The site on this archaeal Fur family transcriptional regulator posed a problem of mixed chemistry. Its nonpolar side chains lay among lysines, acidic residues and exposed loop backbone, so a binder had to cover hydrophobic surface without stripping water from polar groups it could not pair with.

The target sequence was: MKYTNQRIEILEFLKEFDGHPTVDDVYEGVRKKLTRISKATVYNNLRFLAEKGLIKDVNIKGVSRFEANLVPHHHIICIGCGRISDYESEELTDYSLKIAGDIEGFEVETTDTNFYGFCKECKED

The starting design was a two-helix minibinder of 64 residues: NEEVFERHLGRIDAFQAEMRALARRYKGKDPEAYRLVRRYHQAVHSRMVDRMVRDVRAAQRAEQ

All structures and binding effects described here were predicted by computation, and none was measured. Each round made replacements in the template, the best design up to that point, and ranked the variant against it.

## Round 1: positions 56 and 57

In the binder's second helix, Val56 was changed to Leu and Arg57 to Lys. Both had touched target Ile8, and the arginine had formed salt bridges with Glu9 and Glu12. The variant's interface was predicted to bind no differently, and the template was kept. Leu56 still met Ile8, while Lys57 paired with target Glu16, perhaps offsetting the lost bridges.

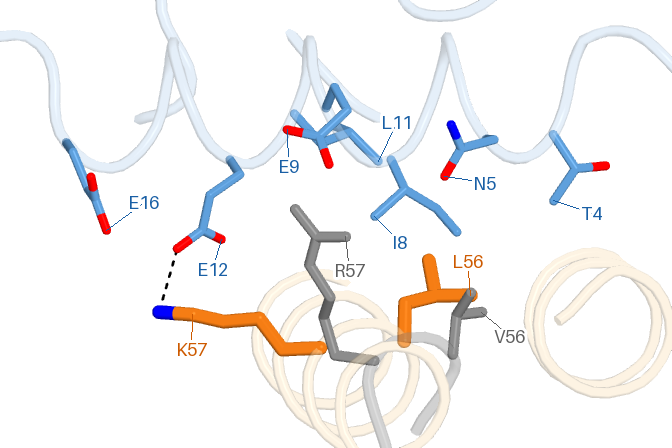
Val56 to Leu and Arg57 to Lys, with old side chains in gray, new ones in orange, and target residues, including Ile8, Glu12 and Glu16, in blue. Here and below, any dashes link polar atoms that lie close in one sampled model; the text follows the consensus of the predictions, so the two can differ.

## Round 2: position 20

Arg20 to Lys altered a first-helix residue that had lain against target Glu109 in a salt bridge. The variant showed unchanged predicted binding and was set aside. Lysine kept the charge and the bridge.

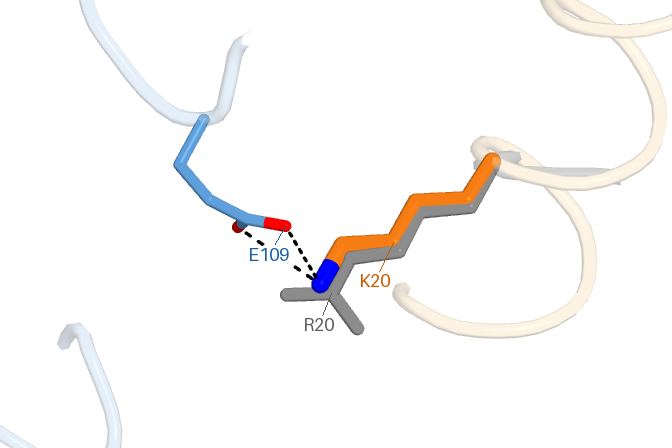
Arg20 to Lys beside target Glu109.

## Round 3: position 13

Asp13 to Met replaced the first helix's salt-bridge partner for target Lys52. So edited, the binder was expected to bind more strongly, and it became the template. Met13 rested against Lys52 and the binder shifted, bringing its Leu9 onto that lysine, its Ile12 onto target Leu54 and its Gln16 into a hydrogen bond with the backbone of target Gly53. Covering the lysine's hydrocarbon stem and its neighbours was probably worth more than the ion pair.

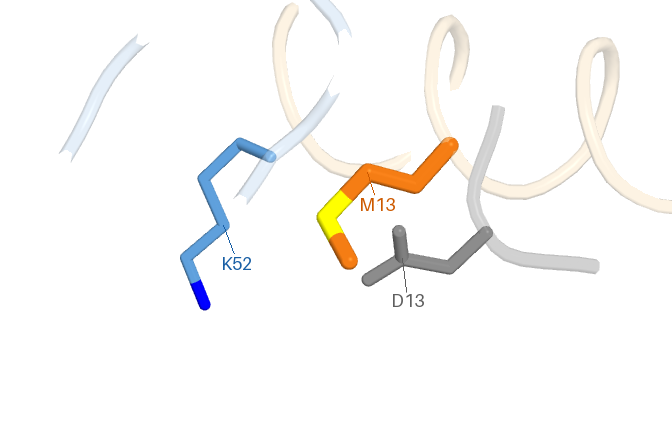
Asp13 to Met beside target Lys52.

## Round 4: positions 2 and 24

Glu2 to Gln accompanied Arg24 to Asn. At opposite ends of the first helix, the old residues had bonded to the target's Met1 backbone and Glu109, respectively. Incorporating both did not alter computed affinity, and neither was retained. Gln2 kept the hydrogen bond, and although Asn24 hardly reached Glu109, binder Arg20 took over the salt bridge, possibly in compensation.

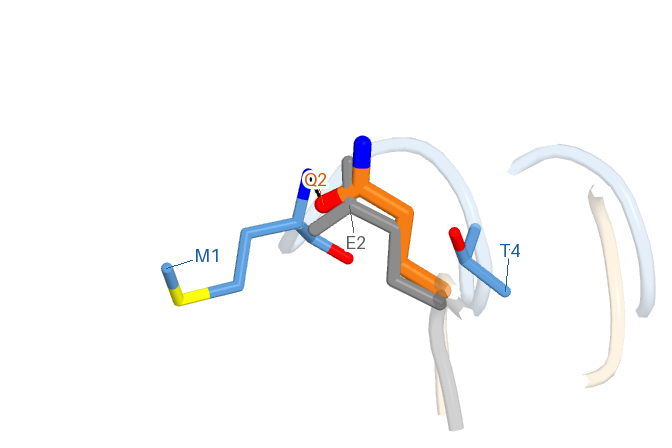
Glu2 to Gln near target Met1 and Thr4.

## Round 5: positions 27 and 53

Lys27 to Ala, in the binder's loop, was combined with Val53 to Ile, in its second helix. The lysine had bonded to target Glu107 and the Val108 backbone, and the valine had touched target Ile8 and Glu12. The modelled interface bound better, and both replacements entered the template. Ile53 kept the same partners, whereas Ala27 settled against target Leu97, Val108 and Glu109, and binder Tyr34 gained hydrogen bonds to the Glu109 backbone and target Thr110. A smaller loop residue may have allowed a closer fit, although this round did not separate the two replacements.

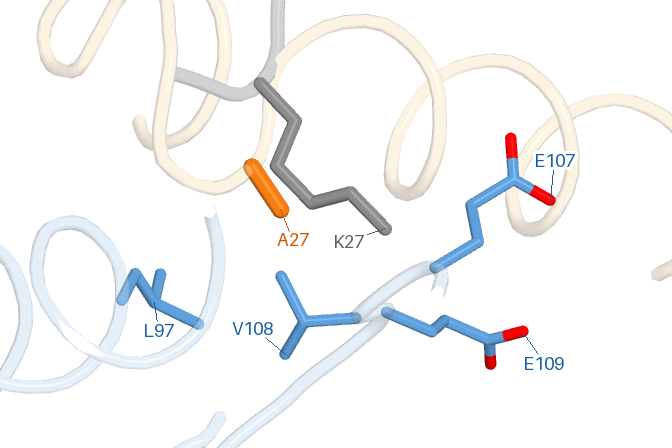
Lys27 to Ala among target Leu97, Glu107, Val108 and Glu109.

## Round 6: positions 5 and 16

The first helix received Phe5 to Tyr and Gln16 to Asn. The ring had contacted target Thr4, Arg7, Ile8 and Phe48, and the amide had bonded to the target backbone at Lys52 and Gly53. The variant showed unchanged computed binding and was not kept. Tyr5 retained only Thr4, and Asn16 only Gly53. The contacts did not explain why these losses were tolerated.

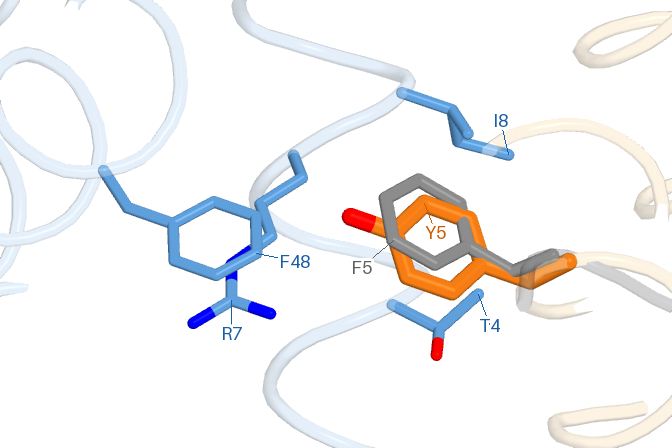
Phe5 to Tyr among target Thr4, Arg7, Ile8 and Phe48.

## Round 7: positions 20 and 23

Arg20 to Glu was paired with Ala23 to Leu in the first helix. The arginine had bridged to target Glu109, which the alanine only grazed. With these replacements the binder was predicted to bind less strongly, so the template stood. Neither new residue made much contact, and binder Arg24 lost its bridge to target Glu107. Either negative charge near an acidic loop or the leucine's bulk could have been responsible.

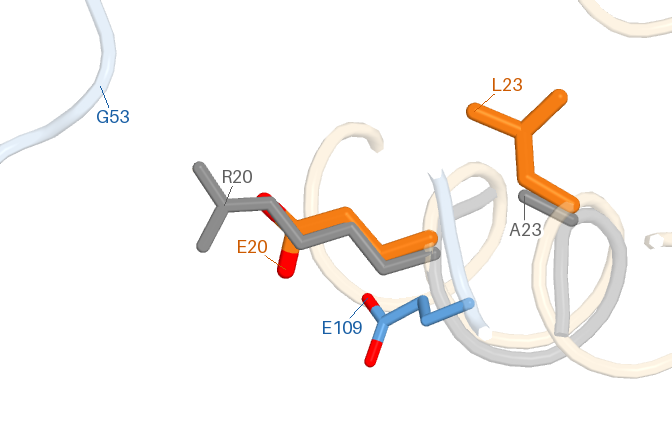
Arg20 to Glu and Ala23 to Leu with target Gly53 and Glu109.

## Round 8: positions 2 and 35

Glu2 to Asp came with Arg35 to Ala. The glutamate had scarcely met the target, while the second-helix arginine had bridged to target Glu90 and Asp94. Incorporating the pair left predicted affinity, and the template, unaltered. Ala35 gave up both bridges, but Asp2 hydrogen-bonded to the target's Met1 backbone and Thr4. Either the changes balanced or these contacts mattered little.

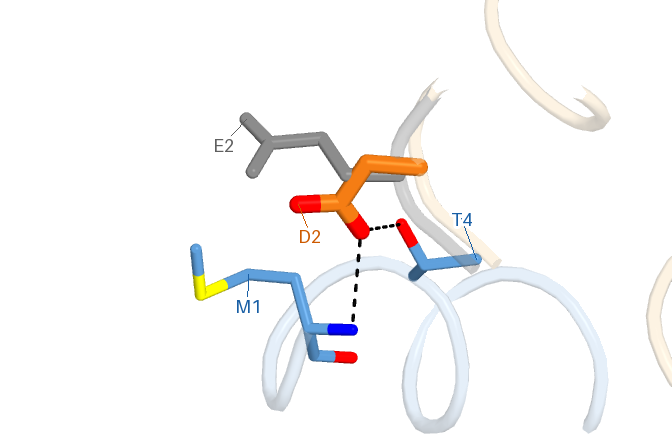
Glu2 to Asp near target Met1 and Thr4.

## Round 9: positions 2 and 53

Glu2 to Phe changed the same peripheral residue, and Ile53 to Val shortened a side chain lying on target Ile8 and Glu12. The interface was computed to bind no differently, and the variant was dropped. Phe2 only brushed the target and Val53 kept both partners, suggesting that the extra methyl group had contributed little in round 5.

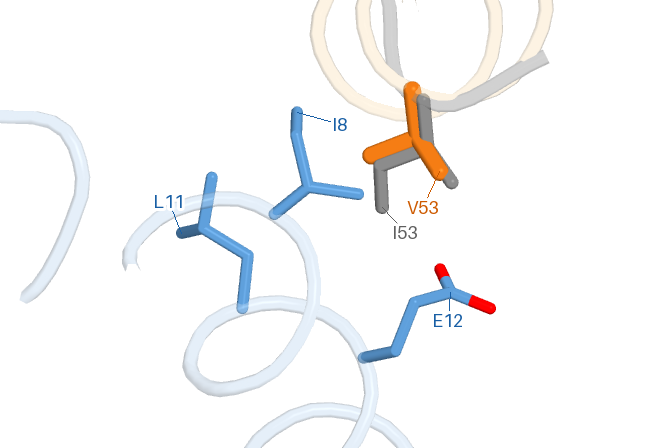
Ile53 to Val beside target Ile8, Leu11 and Glu12.

## Round 10: positions 2 and 27

Glu2 to Phe, at the interface edge, was now joined by Ala27 to Leu, where alanine had touched target Leu97, Val108 and Glu109. The variant showed poorer predicted binding and was discarded. Leu27 kept only the first two contacts, and binder Tyr34 lost its bond to target Thr110. Since Phe2 had been tolerated in round 9, bulk in the loop was the likelier cause.

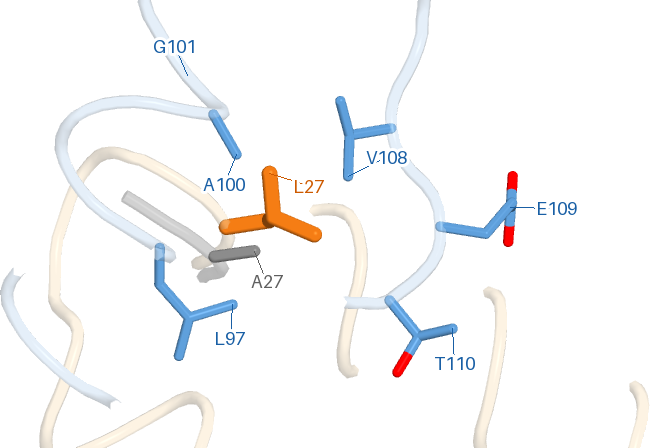
Ala27 to Leu among target Leu97, Val108, Glu109 and Thr110.

## Round 11: position 38

Arg38 to Gln removed a charge from a second-helix residue resting on target Pro72. The edited binder was expected to bind just as strongly, and the template remained. Glutamine also reached the proline, a contact that apparently needed no charge.

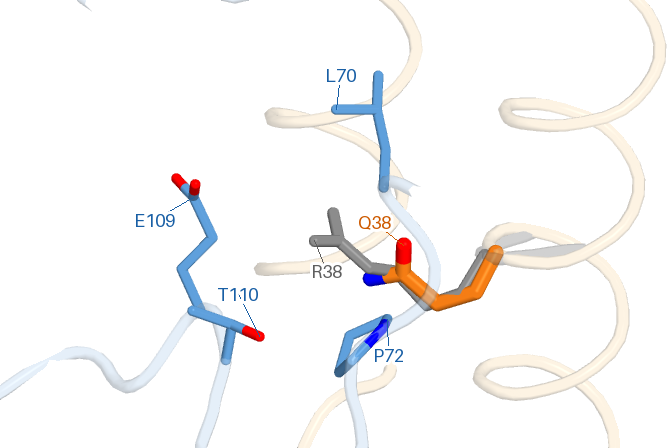
Arg38 to Gln near target Leu70 and Pro72.

## Round 12: positions 27 and 35

Ala27 to Pro was combined with Arg35 to Ala. The old alanine had sat against target Leu97, Val108 and Glu109, and the arginine had paired with target Glu90 and Asp94. Incorporating both reduced modelled affinity, and neither was kept. Both positions nearly lost touch with the target. Ala35 had been tolerated in round 8, so suspicion fell on proline, whose constrained backbone may not have suited the loop.

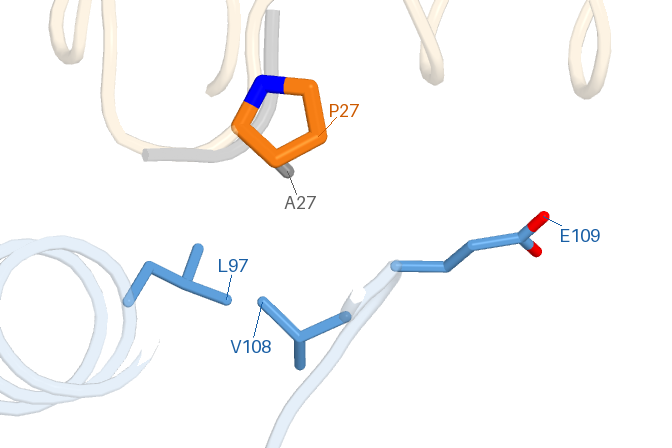
Ala27 to Pro beside target Leu97, Val108 and Glu109.

## Round 13: positions 20 and 35

Arg20 to Glu replaced the partner of target Glu109, and Arg35 to Lys that of target Glu90 and Asp94. The predicted interface bound no differently, leaving the template in place. Lys35 kept both bridges and touched target Thr93, while Glu20 faced a like charge. This tolerance pointed toward Leu23 as the liability in round 7, unless Lys35 masked a penalty here.

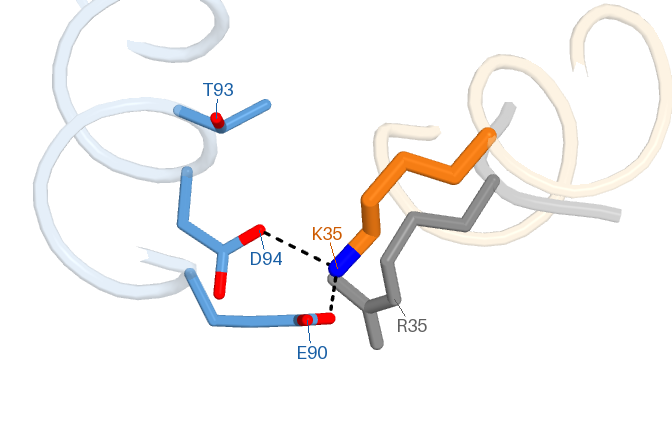
Arg35 to Lys beside target Glu90, Thr93 and Asp94.

## Round 14: position 16

Gln16 to Met replaced the amide bonded to the backbone of target Lys52 and Gly53. The variant showed unchanged modelled binding and was not adopted. Met16 lay against Gly53 without either hydrogen bond, implying that the bonds offered little net advantage over nonpolar contact.

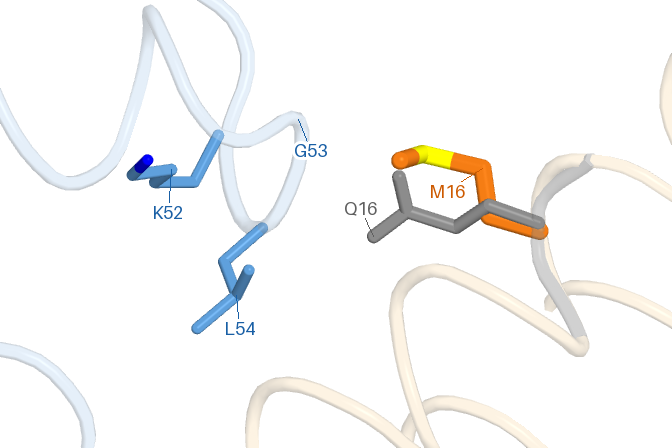
Gln16 to Met near target Lys52, Gly53 and Leu54.

## Round 15: positions 1 and 39

Asn1 to Thr accompanied Arg39 to Lys. The terminal asparagine had grazed target Thr4, and the second-helix arginine had bridged to target Glu90. Thus edited, the binder was predicted to bind just as strongly, and the template stayed. Thr1 leaned on Thr4 and Lys39 found no lasting partner, so the bridge seemed dispensable.

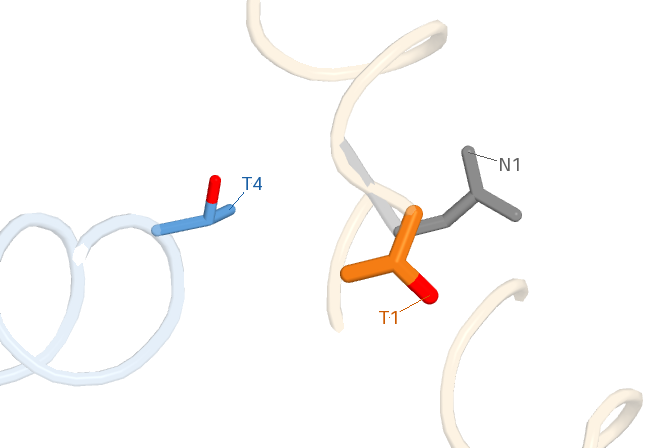
Asn1 to Thr beside target Thr4.

## Round 16: positions 38 and 42

The second helix received Arg38 to Asn and Gln42 to Tyr. On the target, the arginine had touched Pro72, and the glutamine Asn69, Val71 and the Leu70 backbone. Incorporating both did not alter expected affinity, and neither was carried forward. Asn38 largely withdrew, while Tyr42 covered target Leu70, Val71 and Pro72, perhaps exchanging a hydrogen bond for packing of similar value.

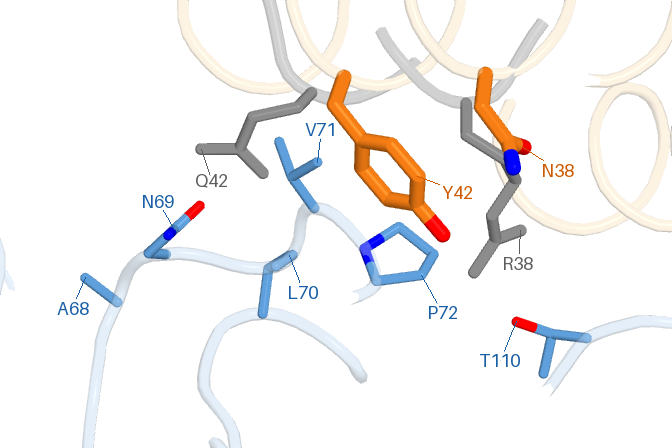
Arg38 to Asn and Gln42 to Tyr along target Asn69, Leu70, Val71 and Pro72.

## Round 17: positions 1 and 16

Asn1 to Ser was paired with Gln16 to Asn. The old residues had, respectively, brushed target Thr4 and bonded to the backbone of target Lys52 and Gly53. The variant showed better predicted binding and became the template. Ser1 made little contact, Asn16 kept the Gly53 bond, and binder Arg38 gained one to the backbone of target Leu70. Both bonds had also appeared in round 6 without net benefit, so the contacts did not explain the gain, and neither replacement could be credited alone.

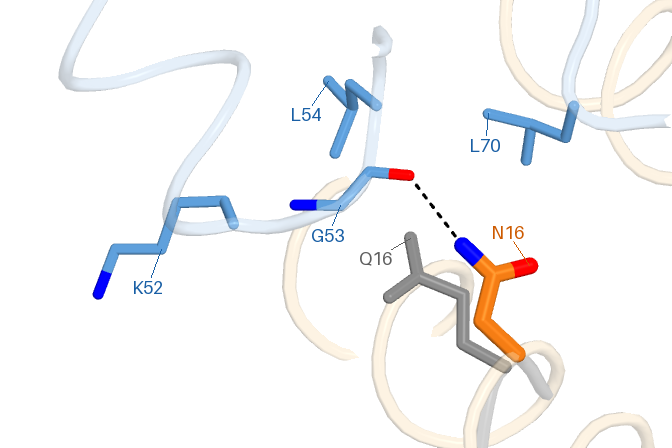
Gln16 to Asn near target Lys52, Gly53, Leu54 and Leu70.

## Round 18: positions 12 and 38

Ile12 to Asn changed a first-helix contact with target Leu54, and Arg38 to Val changed the partner of target Pro72 and the Leu70 backbone. The computed interface bound no differently, and the template was retained. Asn12 hardly reached Leu54, while Val38 still met Pro72, suggesting that neither original side chain was essential.

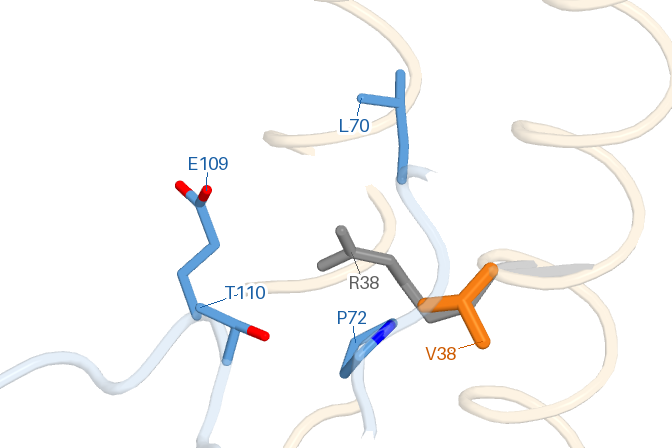
Arg38 to Val near target Leu70 and Pro72.

## What the predictions favored

The best design was that of round 17, which ranked far above the start and had a confidently predicted interface. It carried Asn1 to Ser, Asp13 to Met, Gln16 to Asn, Lys27 to Ala and Val53 to Ile.

Its sequence was: SEEVFERHLGRIMAFNAEMRALARRYAGKDPEAYRLVRRYHQAVHSRMVDRMIRDVRAAQRAEQ

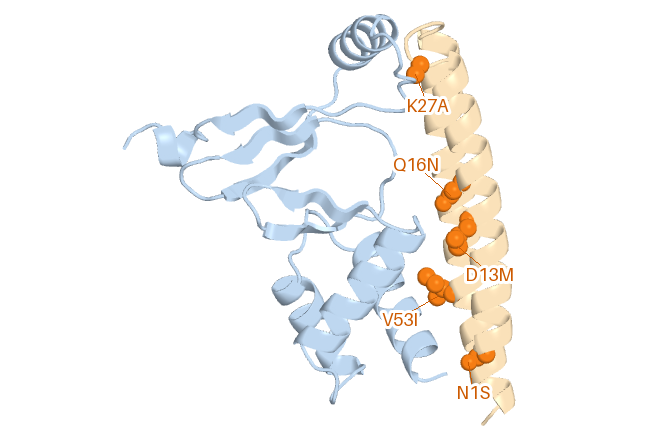
The final complex, with the target in pale blue, the binder in pale orange and side chains differing from the start as orange spheres.

The modelled interface rested on nonpolar binder residues. Phe5, Leu9 and Met13 covered the target around Phe48, Lys52 and Leu54; Val49, Ile53 and Val56 lined the target helix bearing Ile8 and Leu11; and Ala27 and Tyr34 met target Leu97. Most clearly, the predictions favored a flexible nonpolar side chain over an acid at binder position 13, even opposite a lysine. Paired replacements supported a small residue at 27, either valine or isoleucine at 53, and the short polar combination of Ser1 and Asn16.

Basic residues at binder positions 20, 24, 35, 39 and 57 complemented the target's acids, but each was replaced in some variant without predicted loss, and positions 2 and 38 accepted varied chemistry. The predictions argued against leucine or proline at 27, and against combining Glu20 with Leu23.